Designing a minibinder against a Bacillales methyltransferase domain protein

The surface covered by the binder has two adjoining parts: a helix near the N terminus of the target, and a strand and loop near its C terminus. The target is a methyltransferase domain-containing protein from Bacillales, and the binder is a 69-residue miniprotein that lays three strands against it.

Target sequence: MLPTVAHAMVWLSDPQPTDTFVDLCCGSGTILSERVVYPANQIIGGDISSTITMLAKENLYYANVQVNVWDARKTPLNSNSVNKVVTNLPFGRQISIDEDIRSFKHHVMKEISRILIPNGTAVILSESTHQILEEAERFGFSCLKSYPLSLKGLHPALFVLEKRNTL

Starting binder sequence: MKFKEGQVIIKVIRDPDTGKLLVLAEDPETDEAYAYIIEDDEEIEEVKKEMTEKQRKSFEKKVEEARKR

In silico complex, binder last:
């Protein structure tokens, strides 16, 4: 992932020094490393791969960042505990792509809704524009803005989502 | 992709290691938004030729702001 795209995602989340910030699918930690540039209360990342989380910890040795091994669909994070979620949703590679990817994104969007505080922000990178907008509506988000990227081949977009305040 | 006359530059982000830029732009009349990836200094000059004077002035200011990162 390009550092410029990662920084744009962090910037669009409106980083605040009081934030608890989470990247649910952190990979090697590119988004987390850009979040470190701005003050935060807590910066948390996770990935399903213990190998990749070791690399993320190595890349972020200089920063106060927590890196976990978890399933992004069901994390140990408490409900309504996170101010900002910023994440790149991965593609499936070894299984029926459409079914696995769609189910994964559905459950990750549900988890994002669970852990975010009301009025909390999610910034998501995905090429599945139709699904992201449908899931956002289903799980109580408003889409504030989307930014198609000027990349060849794949046509991903950045989605800036806000969890509705139902109280 | 070319900048459209009605677009306003919101943010310029620079990778200090590679010099690559990302430009966030919005059209206030249509609410449409775009992210433009610019690969190097040579492409910067080409892109600037496509901008209006107002866009170029804003871009140059935001590039300078981005270099302070």
């Amino acid at each position: 992932m390009l550092p410029t795209v990662a920084h744009a995602m962090v910037w669009l989340s409106d980083p605040q020094p009081t934030d608890t910030f989470v990247d649910l699918c952190c990979g090697s930690g590119t988004i987390l490393s850009e979040r470190v540039v701005y003050p935060a209360n807590q910066i948390i990342g996770g990935d399903i791969s213990s190998t990749i989380t070791m690399l993320a910890k190595e890349n972020l040795y200089y920063a106060n960042v927590q890196v976990n091994v978890w399933d992004a669909r069901k994390t140990p994070l408490n409900s309504n505990s996170v101010n900002k979620v910023v994440t790149n949703l991965p593609f499936g590679r070894q299984i029926s792509i459409d079914e696995d990817i769609r189910s994964f994104k559905h459950h990750v969007m549900k988890e994002i809704s669970r852990i975010l505080i009301p009025n909390g922000t999610a910034v998501i990178l995905s090429e599945s524009t139709h699904q992201i907008l449908e899931e956002a509506e289903r799980f109580g988000f408003s889409c504030l803005k989307s930014y198609p990227l000027s990349l060849k081949g794949l046509h991903p977009a950045l989605f800036v989502l806000e969890k509705r305040n139902t109280l | 992709m070319k900048f459209k006359e009605g677009q306003v530059i919101i943010k310029v982000i620079r990778d200090p290691d590679t010099g690559k830029l990302l430009v966030l732009a919005e059209d206030p009349e249509t609410d449409e938004a775009y992210a433009y990836i610019i690969e190097d200094d040579e492409e910067i000059e080409e892109v600037k030729k496509e901008m209006t004077e107002k866009q170029r002035k804003s871009f140059e200011k935001k590039v300078e702001e981005a270099r302070k990162r």

The target's helix presents T4, V5, H7, A8, W11 and L12, while the strand and loop run from K145 to L151. All structures and effects described here come from computation, and none has been checked by experiment. Every mutation is in the binder, and each mutant is built from and compared with the incumbent, the best design so far.

The first mutant is I13L/I37Y. In the first strand, I13 rests on target T4, H7 and A8; in the third, I37 contacts target L2 and L151 and makes a backbone hydrogen bond to S150. This variant shows about the same predicted binding, and the starting design remains the incumbent. L13 gives up T4 and Y37 loses the hydrogen bond, but the remaining hydrophobic packing apparently suffices.

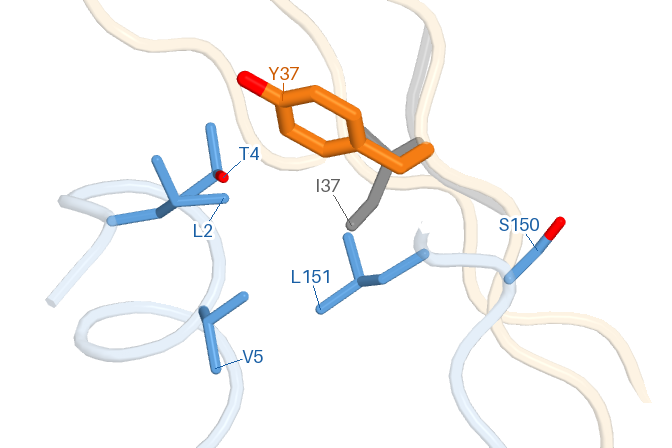
I37Y near target L2, S150 and L151, with the old side chain gray, the new one orange and target residues blue. In every panel, a dashed line is a polar contact in that particular model; some don't hold up in repeat predictions, and the text doesn't count them.

I13Q/A25I changes the same helix-facing isoleucine along with A25, a second-strand residue that only grazes target Y147. Once these mutations are in the sequence, predicted affinity is much lower. Q13 no longer reaches target A8, while I25 stays marginal. A polar amide may suit this patch poorly, although the larger residue at 25 could also disturb the binder's fold.

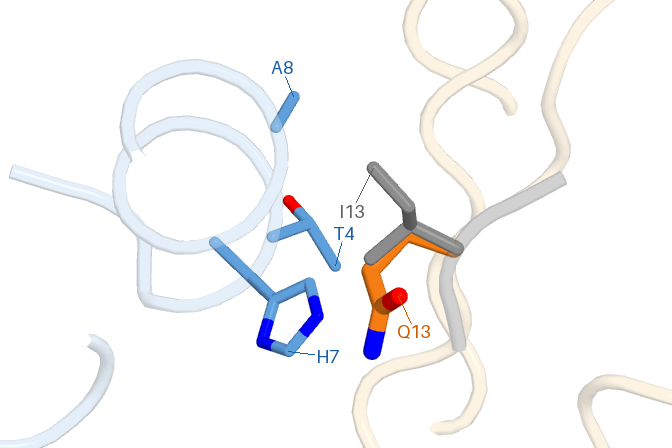
I13Q beside target T4, H7 and A8.

K20I/Y34N alters two residues at the rim: K20 brushes target L2 and T4, and Y34 brushes target Y147 and P148. The modelled effect is to strengthen binding, and this mutant becomes the incumbent. Both new residues remain peripheral, so the contacts do not explain the gain, and neither mutation can be credited alone.

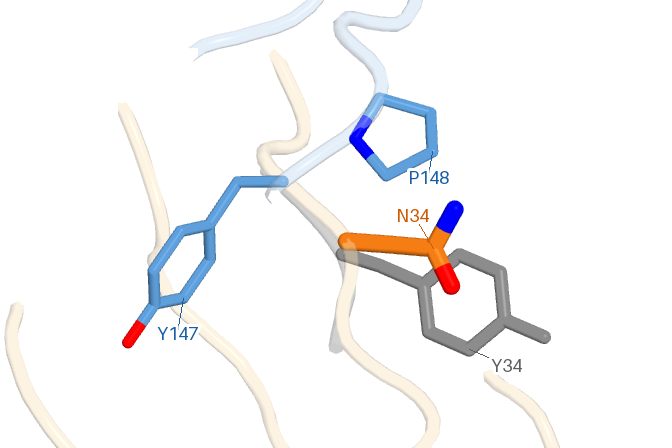
Y34N beside target Y147 and P148.

L24F/E26D lies in the second strand, where L24 sits among target W11, L12 and Y147, and E26 packs against and hydrogen bonds to Y147. When the pair is introduced, predicted binding is greatly weakened. Yet F24 adds contacts with target A8 and L158, and D26 keeps Y147 while forming a salt bridge with K145. Binder L22 loses target A8 and binder A33 loses target K145, suggesting that the bulky ring displaces its neighbors.

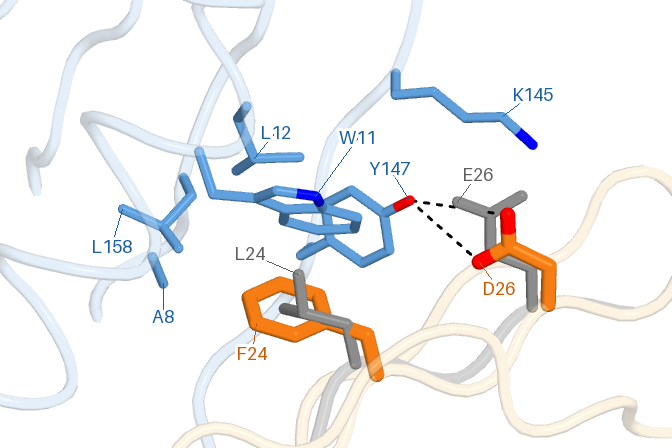
L24F and E26D with target A8, W11, L12, K145, Y147 and L158.

I13V/E26K shortens the isoleucine on the target's helix and reverses the charge of the glutamate bonded to target Y147. For this variant, predicted binding deteriorates. V13 retains all the partners of I13, whereas K26 finds no lasting contact. The charge reversal is the likelier cause, since it sacrifices the hydrogen bond and puts a positive group near target K145.

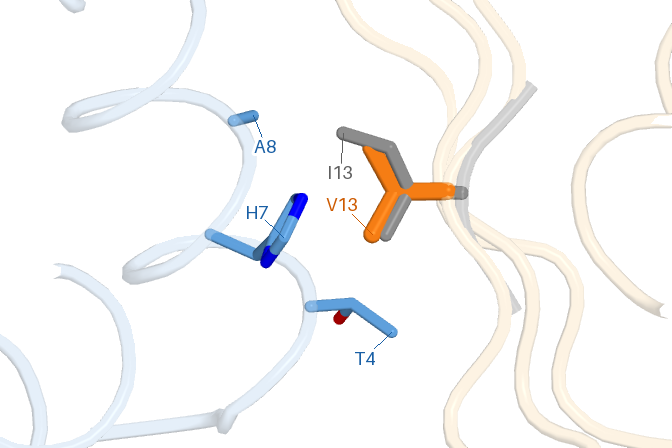
I13V beside target T4, H7 and A8.

I20V/L22P changes the peripheral I20 and its second-strand neighbor L22, which covers target T4, V5 and A8. The variant shows sharply reduced binding in the model. V20 stays at the rim, and P22 keeps only T4. Proline lacks both the reach of leucine and a backbone NH, so it probably harms the packing and the strand together.

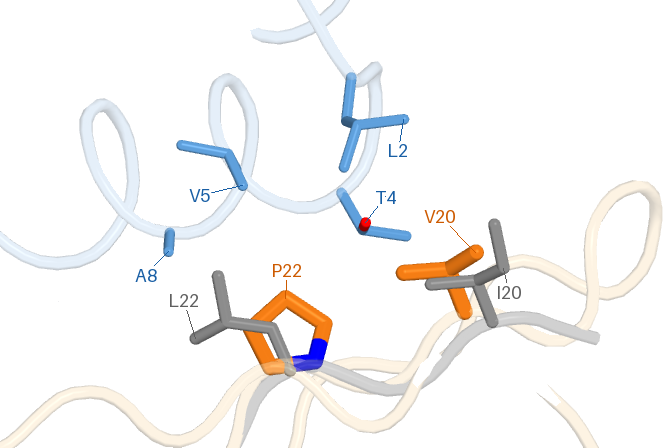
L22P and I20V with target L2, T4, V5 and A8.

R14L/L22V revisits that leucine and replaces R14, which scarcely meets target T4. With these mutations in place, affinity is expected to be lower. L14 remains marginal, and V22 holds T4 and V5 but not A8. Binder L24 picks up target A8 and binder I37 picks up target V5, but this seems not to compensate for the shorter side chain.

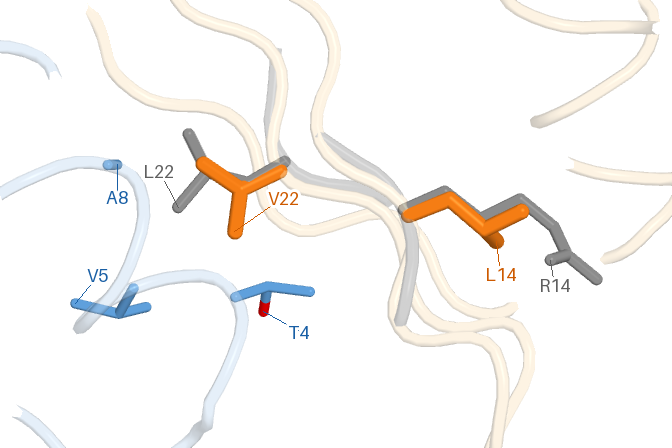
L22V and R14L with target T4, V5 and A8.

K11G/L24R replaces binder K11, which lies against target W11, and L24, which contacts the same tryptophan as well as L12 and Y147. The predicted effect is to weaken binding severely, and the model yields no reliable bound arrangement. Plausibly, arginine brings a charge into a hydrophobic site while glycine removes packing and loosens the first strand.

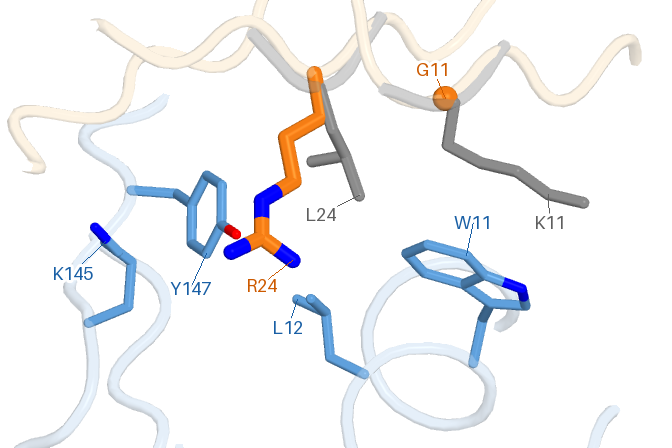
L24R and K11G laid onto the earlier design's pose, with target W11, L12, K145 and Y147.

L24F/R69K pairs phenylalanine at the site among target W11, L12 and Y147 with a change to the terminal R69, which skims target H7. When these enter the incumbent, computed binding is again greatly weakened. K69 makes no persistent contact. As before, F24 reaches target A8 and L158 while binder L22 and A33 each lose a partner. The same result with a different, conservative companion points to phenylalanine being too large here, despite its extra contacts.

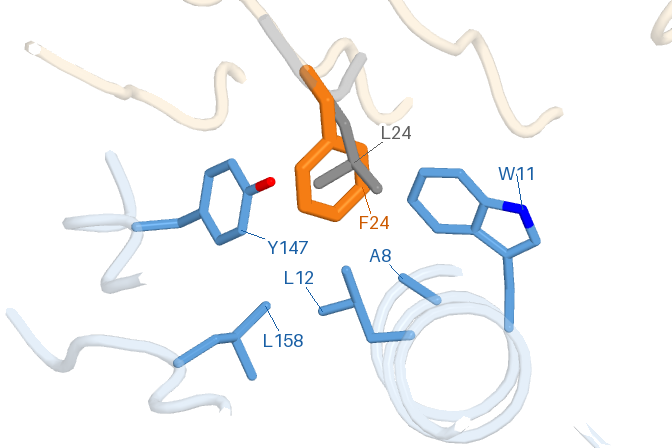
L24F among target A8, W11, L12, Y147 and L158.

I44E/E50S falls in the binder's first helix, where neither residue has a steady contact with the target. For this variant, predicted binding improves, and it becomes the incumbent. E44 and S50 are also away from the interface, so any benefit is presumably indirect, perhaps through the binder's fold or charge distribution.

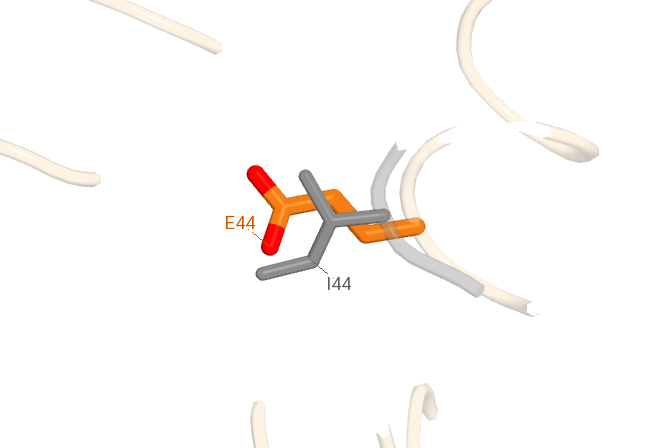
I44E, with no target residue close enough to be drawn.

E26M/A33V changes two residues that rest on target K145 and Y147. In the new incumbent, E26 also forms a salt bridge with the lysine and a hydrogen bond with the tyrosine. The variant shows far poorer predicted binding, and its position on the target is uncertain. Methionine can make neither of glutamate's polar interactions, and a branched valine may crowd the target's strand.

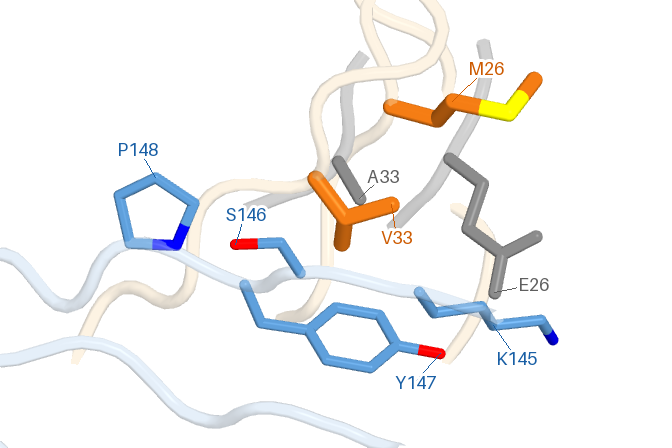
A33V and E26M with target K145, S146, Y147 and P148.

A33G/K49E removes the third-strand methyl group lying on target K145 and Y147 and reverses the charge of K49, a helix residue off the interface. Once both are present, modelled affinity is about the same, and the incumbent stays. G33 only skims the target's strand, E49 remains out of contact, and binder I10 now reaches target Y147. The methyl group appears dispensable.

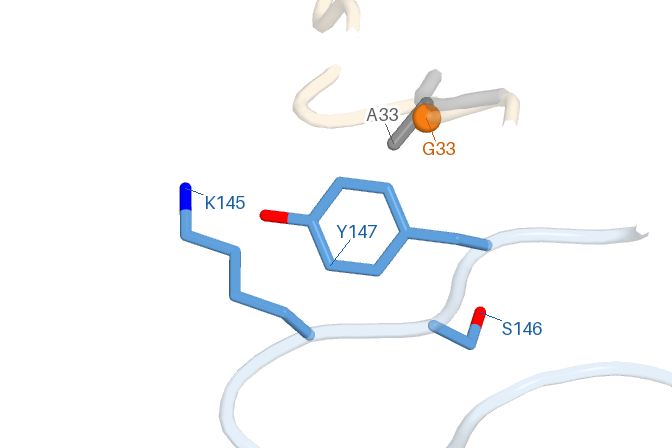
A33G beside target K145, S146 and Y147.

K11F/I20Q replaces the lysine on target W11 and the rim isoleucine near target L2 and T4. The computed effect is to weaken binding. F11 spreads over target H7, A8 and W11, and Q20 packs on L2 and hydrogen bonds to T4. However, binder I13 loses A8 and binder I37 loses L2, so the newcomers may simply be displacing better-fitting residues.

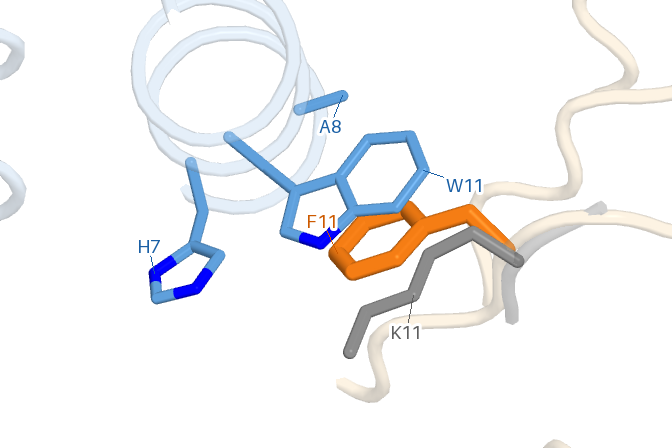
K11F beside target H7, A8 and W11.

I20L/A35L changes the same rim isoleucine and A35, which touches target L149 and makes backbone hydrogen bonds with P148 and S150, joining the binder's third strand to the target. When the pair is introduced, predicted binding is much weaker. L20 only grazes target T4, while L35 keeps the backbone pairing and extends to target L158. With the backbones so close, a leucine may fit only under strain.

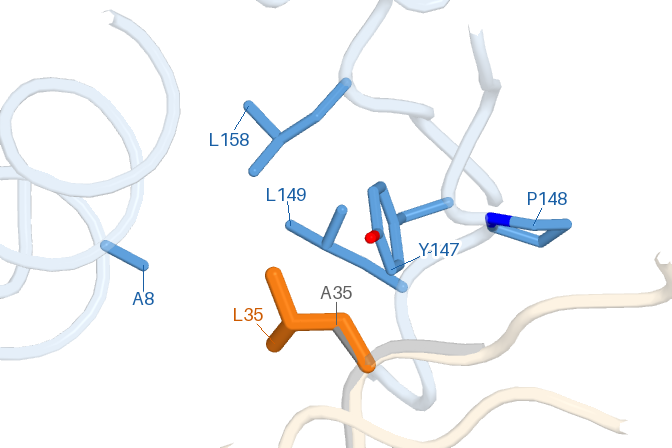
A35L among target A8, Y147, P148, L149 and L158.

K11A/N34V trims the lysine on target W11 and replaces N34, at the fringe of target Y147 and P148. For this variant, binding is expected to deteriorate. A11 still touches the tryptophan and V34 stays peripheral, so the contacts say little. One possibility is that the long aliphatic stem of lysine covers the ring better than a methyl group does.

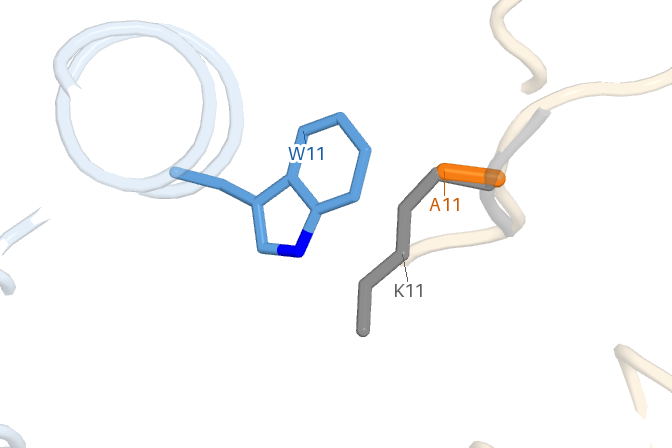
K11A beside target W11.

D15E/A35Q lengthens D15, which rests on target P3, and the alanine paired with the target's backbone. The variant shows greatly reduced predicted binding. E15 keeps P3, and Q35 adds target L158 and a hydrogen bond to the Y147 backbone, but binder I37 loses its hold on target S150 and L151. A large residue at 35 again seems to disturb the close fit.

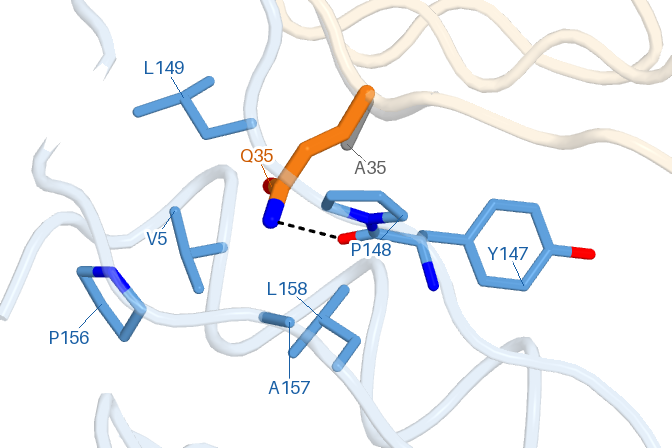
A35Q among target Y147, P148, L149 and L158.

D31E/N34I changes D31, which has no lasting target contact in the incumbent, and the asparagine bordering target Y147 and P148. With both in the sequence, predicted affinity is essentially unchanged, and the incumbent is retained. Neither new residue engages the target any further. Tolerance of a branched hydrophobe at 34 suggests that K11A was the costlier half of K11A/N34V.

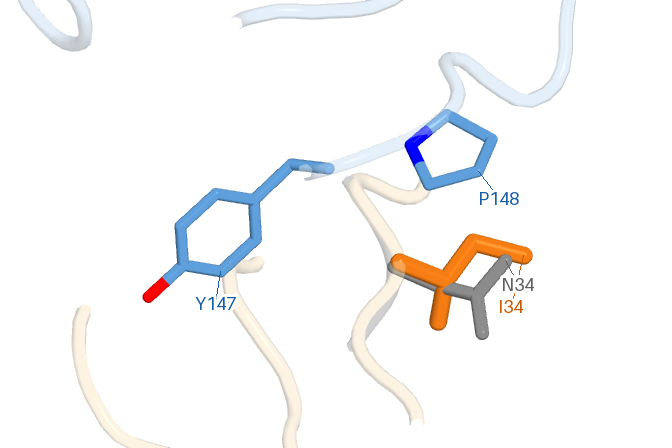
N34I beside target Y147 and P148.

A33V/A35E enlarges both third-strand alanines, the one on target K145 and Y147 and the one on target L149. The modelled effect is to weaken binding drastically, leaving no dependable placement of the binder. Crowding is a likely reason, compounded by a charge next to the target's leucines.

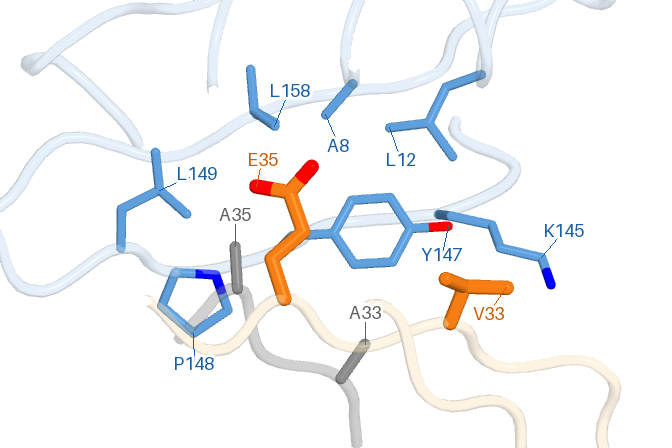
A35E and A33V with target K145, Y147, P148, L149 and L158.

E26V/A33T replaces the glutamate bonded to target K145 and Y147 and the alanine lying against them. When these are introduced, predicted binding falls steeply. T33 packs on Y147 and hydrogen bonds to the backbone of target S146, but V26 merely brushes K145. The new bond apparently cannot offset the lost carboxylate, and branching at 33 may add its own cost.

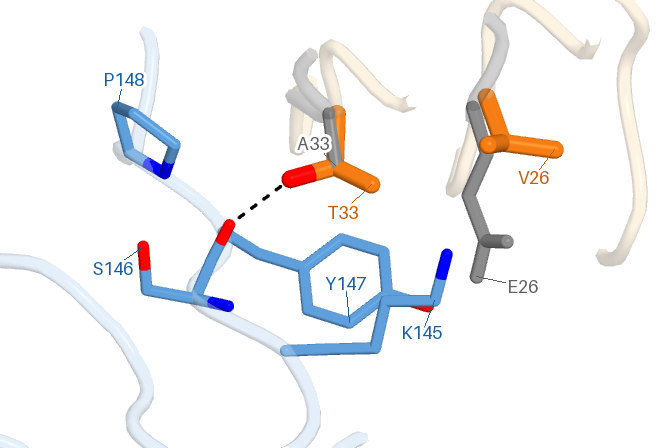
A33T and E26V with target K145, S146, Y147 and P148.

The best design overall is K20I/Y34N/I44E/E50S. It is predicted to bind far better than the starting design, with a confidently modelled interface, although all its mutations lie at the rim or away from the target.

Final binder sequence: MKFKEGQVIIKVIRDPDTGILLVLAEDPETDEANAYIIEDDEEEEEVKKSMTEKQRKSFEKKVEEARKR

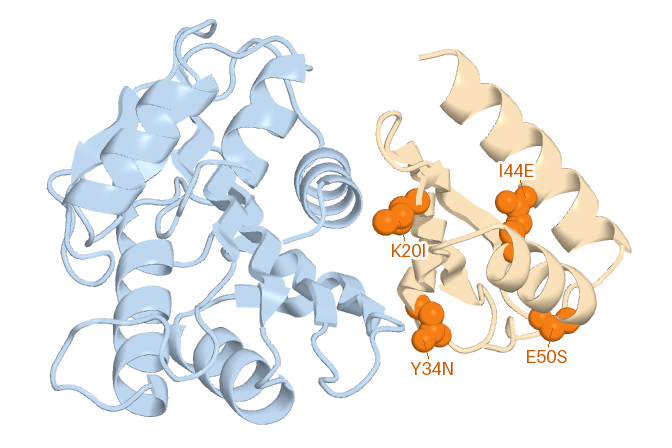
The final complex, with the target pale blue, the binder pale orange and side chains that differ from the start as orange spheres.

Against this target, the predictions favor medium-sized aliphatic side chains over the helix: isoleucine or leucine at binder position 13, leucine at 22 to span target T4, V5 and A8, and leucine at 24 among target W11, L12 and Y147. Binder I10 and K11 cover target W11, and binder I37 covers target L2 and L151. Along the target's strand, they favor glutamate at 26 to engage K145 and Y147, alanine or glycine at 33, and alanine at 35, where the backbones pair.

The predictions disfavor an aromatic or charged residue at 24, proline or a shorter side chain at 22, loss of the acid at 26, and anything larger than alanine at 33 or 35. Because the mutations came in pairs, these assignments are inferences. The recurring pattern is that bulkier residues add contacts without improving predicted binding, so the model favors preserving the snug core and seeking gains around it.